The target is a bacterial 2-hydroxychromene-2-carboxylate isomerase.

Target sequence: MAGTIELYFDVVSPYSYFACTQIEALAERAGGTVDWRPFLLGGVMKATGNQPPAMLPARGRYLGKDLQRWAKRYGVPFGMPSSFPARTITAQRMLVAAREQDPASVPGLALAFFRAHWGEDRPVDDPATLNAIADEAGHDGAALLEAAGTDPIKQKLRALTDEAVERGAFGAPTMYVGDEMFFGNDRLDFVEEALRAR

Starting nanobody sequence, numbered sequentially along the chain: QVQLQESGGGLVQAGGSLRLSCAKSGRDSGIFAMGWFRQAPGKEREFVAAIQVSGKIANYADSVKGRFTILRDKGMNTAYLQMNSLEPEDTAVYYCAAETDEDSFVPKFQFWGQGTQVTVSS

The predicted pose of the binder on its target:
Amino acid sequence: MAGTIELYFDVVSPYSYFACTQIEALAERAGGTVDWRPFLLGGVMKATGNQPPAMLPARGRYLGKDLQRWAKRYGVPFGMPSSFPARTITAQRMLVAAREQDPASVPGLALAFFRAHWGEDRPVDDPATLNAIADEAGHDGAALLEAAGTDPIKQKLRALTDEAVERGAFGAPTMYVGDEMFFGNDRLDFVEEALRAR
Amino acid sequence: QVQLQESGGGLVQAGGSLRLSCAKSGRDSGIFAMGWFRQAPGKEREFVAAIQVSGKIANYADSVKGRFTILRDKGMNTAYLQMNSLEPEDTAVYYCAAETDEDSFVPKFQFWGQGTQVTVSS
Repeated sequence: MAGTIELYFDVVSPYSYFACTQIEALAERAGGTVDWRPFLLGGVMKATGNQPPAMLPARGRYLGKDLQRWAKRYGVPFGMPSSFPARTITAQRMLVAAREQDPASVPGLALAFFRAHWGEDRPVDDPATLNAIADEAGHDGAALLEAAGTDPIKQKLRALTDEAVERGAFGAPTMYVGDEMFFGNDRLDFVEEALRAR
Repeated sequence: QVQLQESGGGLVQAGGSLRLSCAKSGRDSGIFAMGWFRQAPGKEREFVAAIQVSGKIANYADSVKGRFTILRDKGMNTAYLQMNSLEPEDTAVYYCAAETDEDSFVPKFQFWGQGTQVTVSS
């Protein structure tokens, strides 16, 4: 049976951006598929007790260099946005709405939001901007934005977030192949290896 | 607007137990979590425990882990704090609180009860 990568991601996460640019090609060459699962990283962090550390300056400088290395390696546009961390809950809800309509449409929309945020410094906390990005990606942005405001969609994003926490997630991106959990774009080689063993 | 009402406080001997209740009423503003804080005389208010709306994900301060359990009823109308193995250092006013900001990376509790006194005698 074809293996599936269950990918939990949030547009706010630069390492999710990097993994998401690679994961469909990875799954295809390994003979599997990807189930894109939007979740809310803020909810994961609060549930697991992860807090911004008092060591922010030194850790921040290292993370900045590390992110630049990955962007260069993957050949993707990247810059630190004017506002960080961005509030991505509306973008994530639009992705859940798209997933409920057609799961195959989620990769294109997710990458459009990621690229707008990390590659173009567009304000992904602004509903009009999200509408425009979704339109540019071939979606009905107004319809997705309206759906994002409904209780069923809000509850589904919350359920996906809680599901990830219950399965052991503590950050983003988090990927599962069967019961095996992998964290970070720097584990994609192991994700591919696990997928091939299916 | 969300309104929170604590009950169940009182005087208890060291080693004893108490169960606090927090009833939520008023218009639901998208409550994400309910929690308990406490404030001893002359000290800052401190976090005790919180439980997310799912009822399955709870966090505790290190000082109460293993002794206190936070629970909720269906629909998050009532949260409970079961306090076992109470110590004199647990003496404080206990406040119920509710958080609506699902997207924040740190808990931000926007609604608060008036508090209930817990006194643990030696």

All structures and effects on binding described here come from computational predictions, not from measurement.

## Design 1: E99Y and P107D

The predicted consequence of E99Y and P107D, both in the binder's CDR3, is greatly weakened binding. In the starting sequence, E99 forms a salt bridge with target K46, and P107 packs against the same lysine. The variant has no reliable pose, so the cost cannot be divided between the lost charge and the replaced proline. The starting sequence remains the parent.

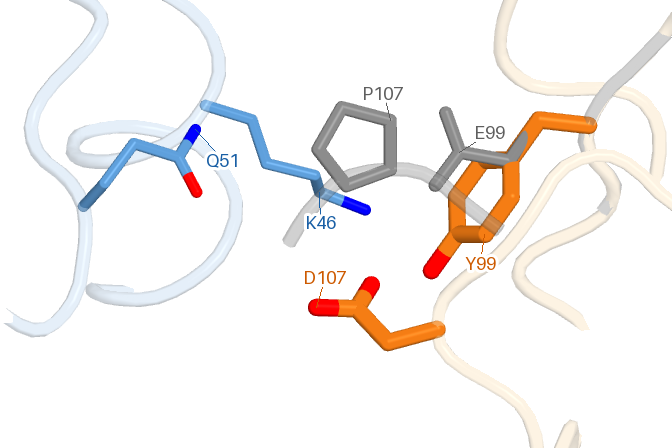
E99Y and P107D, laid onto the parent's pose near target K46 and Q51, with old side chains gray, new ones orange and target residues blue. In every panel, a dashed line is a polar contact in that particular model; the description keeps to bonds found in a majority of the models.

## Design 2: I57F

Our model estimates that I57F, in CDR2, boosts binding. The isoleucine lies against target A47, D162 and V165. Phenylalanine keeps these contacts and reaches E166, which binder K56 now also touches. The larger ring probably covers this helical surface more fully. I57F enters the parent sequence.

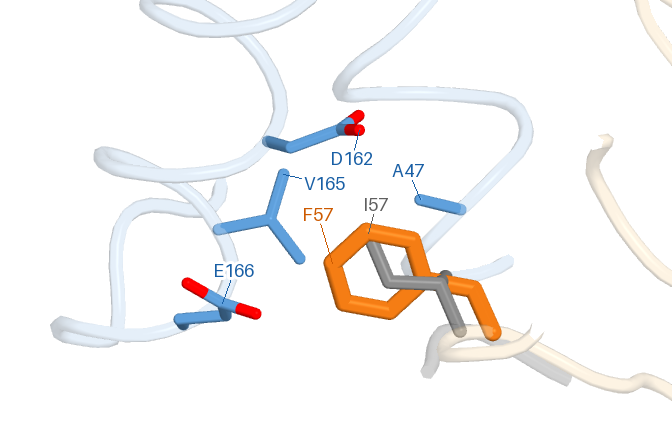
I57F with target A47, D162, V165 and E166.

## Design 3: Q52L and K56N

With Q52L and K56N in CDR2, the predicted affinity for the target falls sharply. In the parent, Q52 rests on target A47 and K56 forms a salt bridge with target E166. The mutations remove a polar amide and a complementary charge, and either loss could explain why no dependable pose emerges. Neither is kept.

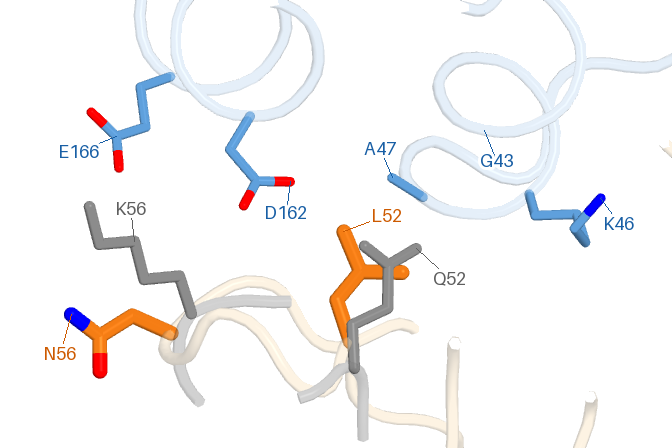
Q52L and K56N with target G43, K46, A47, D162 and E166.

## Design 4: Q52W and F105W

Q52W and F105W together result in weaker predicted binding. W52 keeps the contact with target A47 and adds K46. In CDR3, F105 occupies a largely nonpolar patch formed by target V12, L41, G42, M45 and P52, where tryptophan trades G42 for P85. Binder E102 also shifts its packing from target L40 to R158. Added bulk may disturb the fit, although the contacts do not show which tryptophan is responsible. The parent is unchanged.

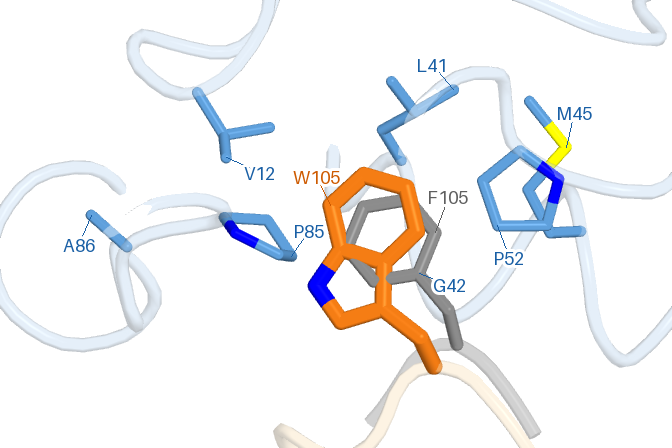
F105W with target V12, L41, G42, M45, P52 and P85.

## Design 5: E102L and V106Q

Our model estimates that E102L and V106Q, in CDR3, greatly diminish binding. The parent's E102 forms salt bridges with target R93 and R158 while lying against L40 and I89, whereas V106 only grazes target K46 and M55. Leucine cannot pair with the arginines, making it the likelier reason that the complex is not confidently placed. Both mutations are discarded.

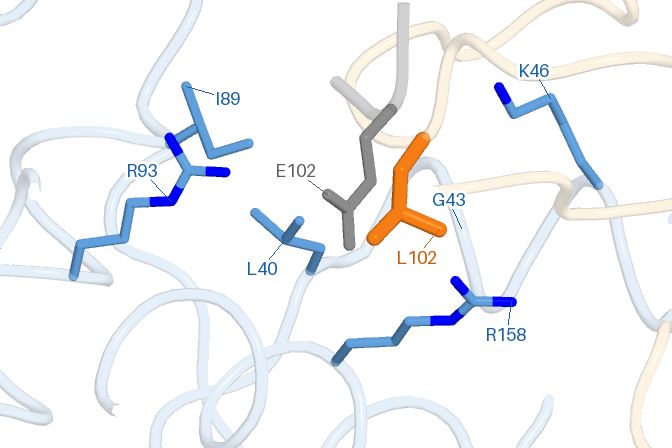
E102L with target L40, I89, R93 and R158.

## Design 6: S54T and E102L

With S54T and E102L, the modelled affinity drops steeply, and no reliable pose is found. S54, in CDR2, makes only marginal contact with target D162, and threonine preserves its hydroxyl. E102L has now fared badly alongside different peripheral mutations, which suggests, without isolating the effect, that the target's arginines need an acidic partner here. The parent is retained.

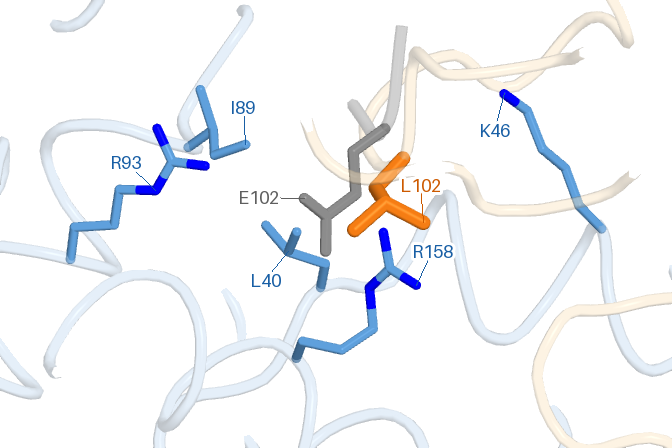
E102L with target L40, K46, I89, R93 and R158.

## Design 7: F57K

The expected consequence of F57K is much weaker binding. Lysine might seem suited to target D162 and E166, but it gives up the ring that covers these residues along with A47 and V165, and no convincing pose results. Since isoleucine also supports a complex, this position appears to need nonpolar packing more than a complementary charge. F57 stays.

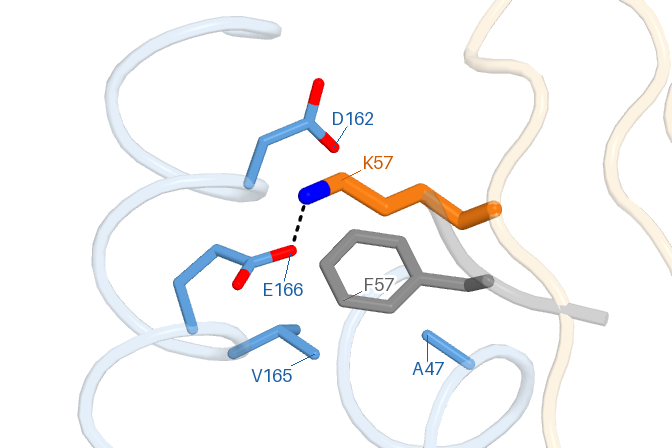
F57K with target A47, D162, V165 and E166.

## Design 8: D101Y and S104R

Our model estimates that D101Y and S104R, in CDR3, severely reduce binding. Both original residues hydrogen-bond to target K46 through their backbones, S104 adds a side-chain bond, and D101 pairs with target R87. Removing an acid and adding an arginine plausibly conflicts with this basic surface, but the variant has no trustworthy pose in which to check. Neither mutation is kept.

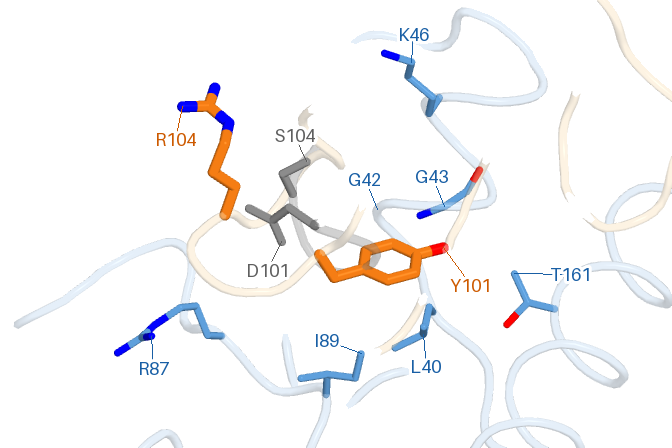
D101Y and S104R with target L40, G42, G43, K46, R87 and I89.

## Design 9: D103F

With D103F in CDR3, the predicted affinity falls. The aspartate lies against target L40, R87 and I89 and hydrogen-bonds to the backbone of T88 and I89, where a loop enters a helix. Phenylalanine touches A86, R87 and I89 but cannot make those bonds, which probably accounts for the decline. Binder V53 also leaves target R158, and binder S104 loses its side-chain bond to K46. D103 is retained.

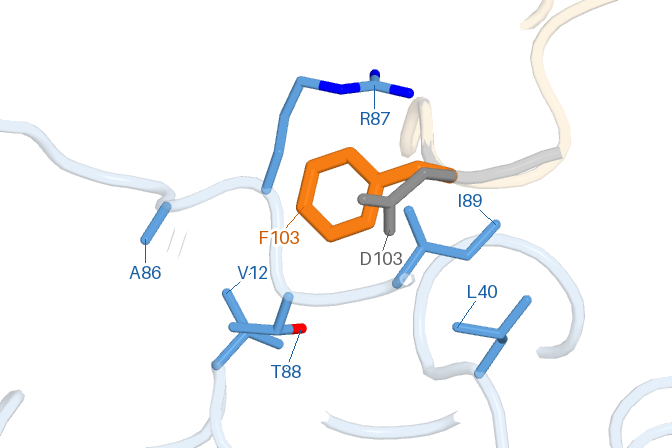
D103F with target L40, A86, R87, T88 and I89.

## Design 10: D103W

D103W leads to greatly weakened binding in the prediction. Tryptophan still contacts target R87 and I89, but the bonds to the target backbone disappear. Binder S104 loses its side-chain bond to target K46, and binder P107 no longer packs there. The larger ring may displace CDR3 more than phenylalanine does. The parent is unchanged.

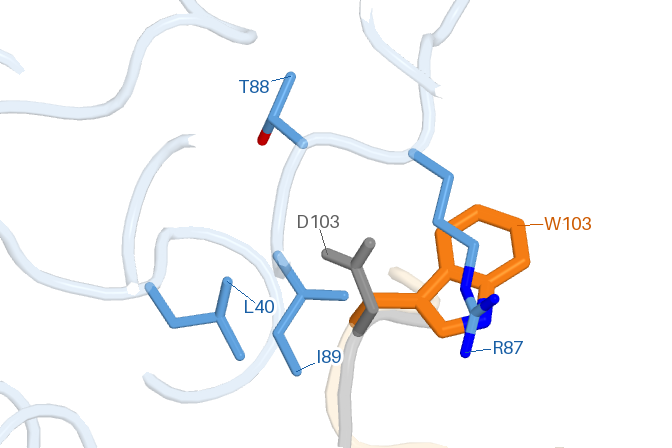
D103W with target L40, R87, T88 and I89.

## Design 11: S104D and V106F

Our model estimates that S104D and V106F strongly diminish binding. Aspartate could in principle pair with target K46, to which S104 hydrogen-bonds, and phenylalanine could extend the faint contact of V106 with target M55. No credible pose is obtained, however, so the contacts cannot explain the result. Both mutations are dropped.

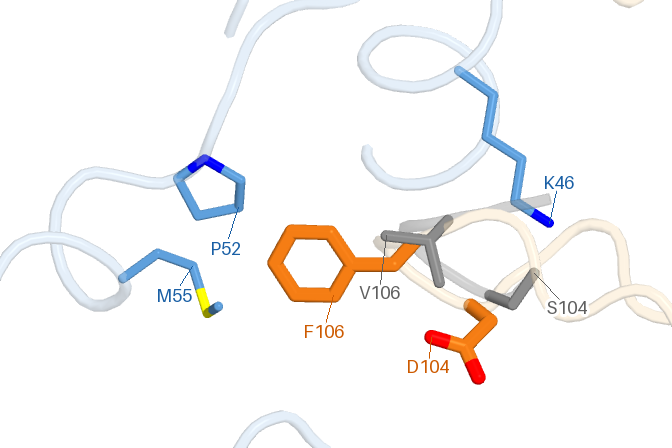
S104D and V106F with target K46, P52 and M55.

## Design 12: E102Q and F105L

With E102Q and F105L, the computed affinity decreases. Q102 stays on target I89 and bonds to K46 through its backbone, but lacks the salt bridges to R93 and R158. L105 touches target L41, P52 and P85, giving up V12, G42 and M45. The V53 contact with target R158 and the S104 side-chain bond to K46 are also lost. The missing charge and the smaller hydrophobic residue may both contribute, and neither is kept.

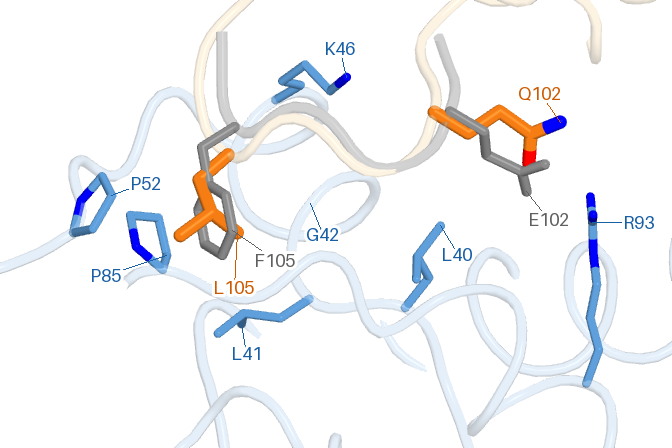
E102Q and F105L with target L40, L41, K46, P52, P85 and R93.

## Design 13: F105M and P107W

The predicted consequence of F105M and P107W is strengthened binding. M105 retains target V12, L41 and P52 but not G42 or M45, and W107 takes over the proline's contact with target K46. That lysine loses its salt bridge to binder E99 and its bond to the S104 side chain, so the contacts do not readily explain the gain. A flexible methionine may fit well, or the indole may cover the lysine's aliphatic stem better. Both mutations join the parent sequence.

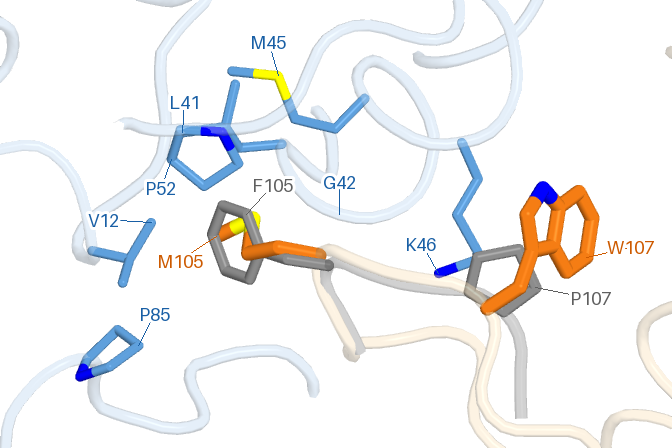
F105M and P107W with target V12, L41, G42, M45, K46 and P52.

## Design 14: I31D and A33N

Our model estimates that I31D and A33N, in CDR1, improve binding. Neither original residue contacts the target consistently. D31 now forms a salt bridge with target R158, while N33 only brushes K46. In CDR2, Q52 gains a hydrogen bond to the backbone of target G43, and S54 gains one to D162. Binder F32 and E102 lose contacts with K46, and E102 also leaves L40. The new charge pair is a plausible source of the gain, but is not tested alone. Both mutations are carried forward.

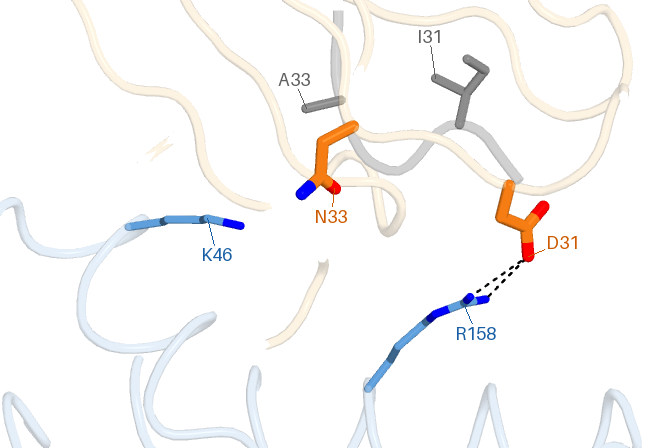
I31D and A33N with target K46 and R158.

## Design 15: Q52S and F57Y

With Q52S and F57Y, the expected affinity falls. Serine makes no stable contact, apparently being too short to reach target G43. Y57 takes over the bond to the G43 backbone and keeps A47, but leaves D162 and V165. Binder M105 gains target M45, while binder D103 loses its salt bridge to R87. The replacement hydrogen bond may not offset the lost packing. The parent is retained.

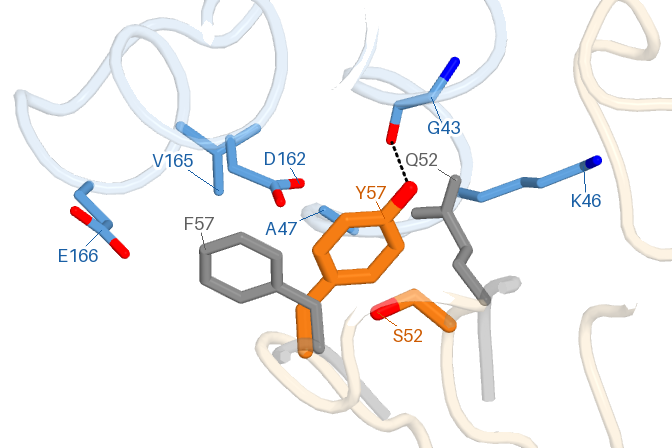
Q52S and F57Y with target G43, A47, D162 and V165.

## Design 16: D103Y

D103Y results in weaker modelled binding. Tyrosine lies against target R87 and I89 but loses the salt bridge to R87 and the bonds to the backbone of T88 and I89. Binder V106 also loses contact with target M55. As with the other aromatic residues tried here, packing does not seem to replace a compact carboxylate. D103 stays.

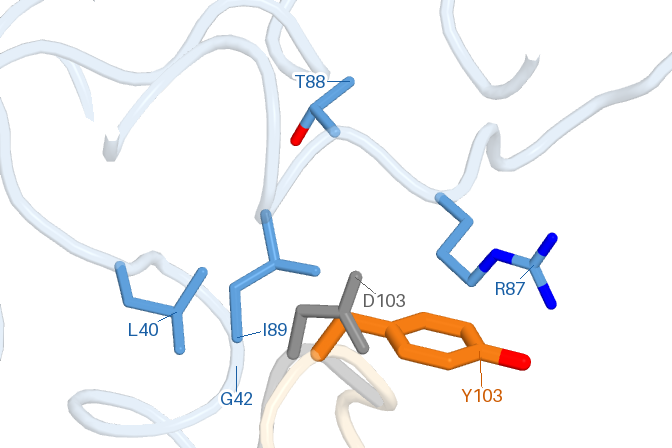
D103Y with target L40, R87, T88 and I89.

## Final sequence and interface preferences

Design 14, carrying I31D, A33N, I57F, F105M and P107W, is the best overall. It is predicted to bind far better than the starting sequence, with moderate confidence in its interface.

Final sequence: QVQLQESGGGLVQAGGSLRLSCAKSGRDSGDFNMGWFRQAPGKEREFVAAIQVSGKFANYADSVKGRFTILRDKGMNTAYLQMNSLEPEDTAVYYCAAETDEDSMVWKFQFWGQGTQVTVSS

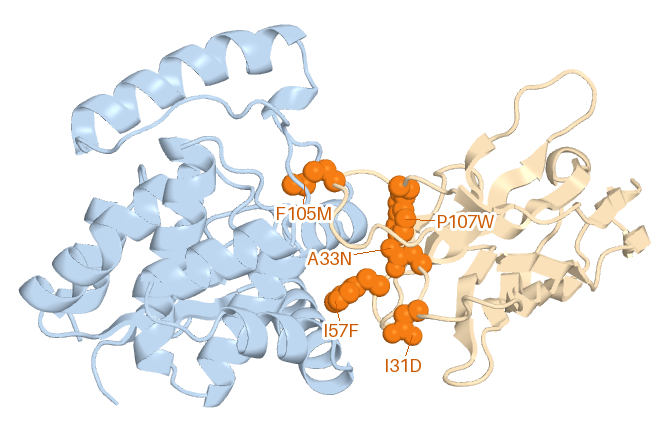
The final complex, with the target pale blue, the binder pale orange and side chains that differ from the start shown as orange spheres.

The predictions favor acidic binder residues facing the target's basic ones: D31 at R158, E102 at R93 and R158, D103 at R87 and the T88–I89 backbone, and E99 at K46. Target K46 also engages the backbone of binder D101 and S104, the side chain of N59 and the ring of W107. In CDR2, the favored arrangement has polar Q52 and S54 bonding to target G43 and D162, and K56 pairing with E166.

Nonpolar side chains are favored at binder position 57, where phenylalanine covers target A47 and V165, and at 105, where methionine, introduced together with W107, meets V12, L41 and P52. The clearest mutations to avoid are aromatic residues at 103 and lysine at 57. Removing the charge at 102 and replacing Q52 or S104 are also disfavored, although that evidence comes only from paired mutations.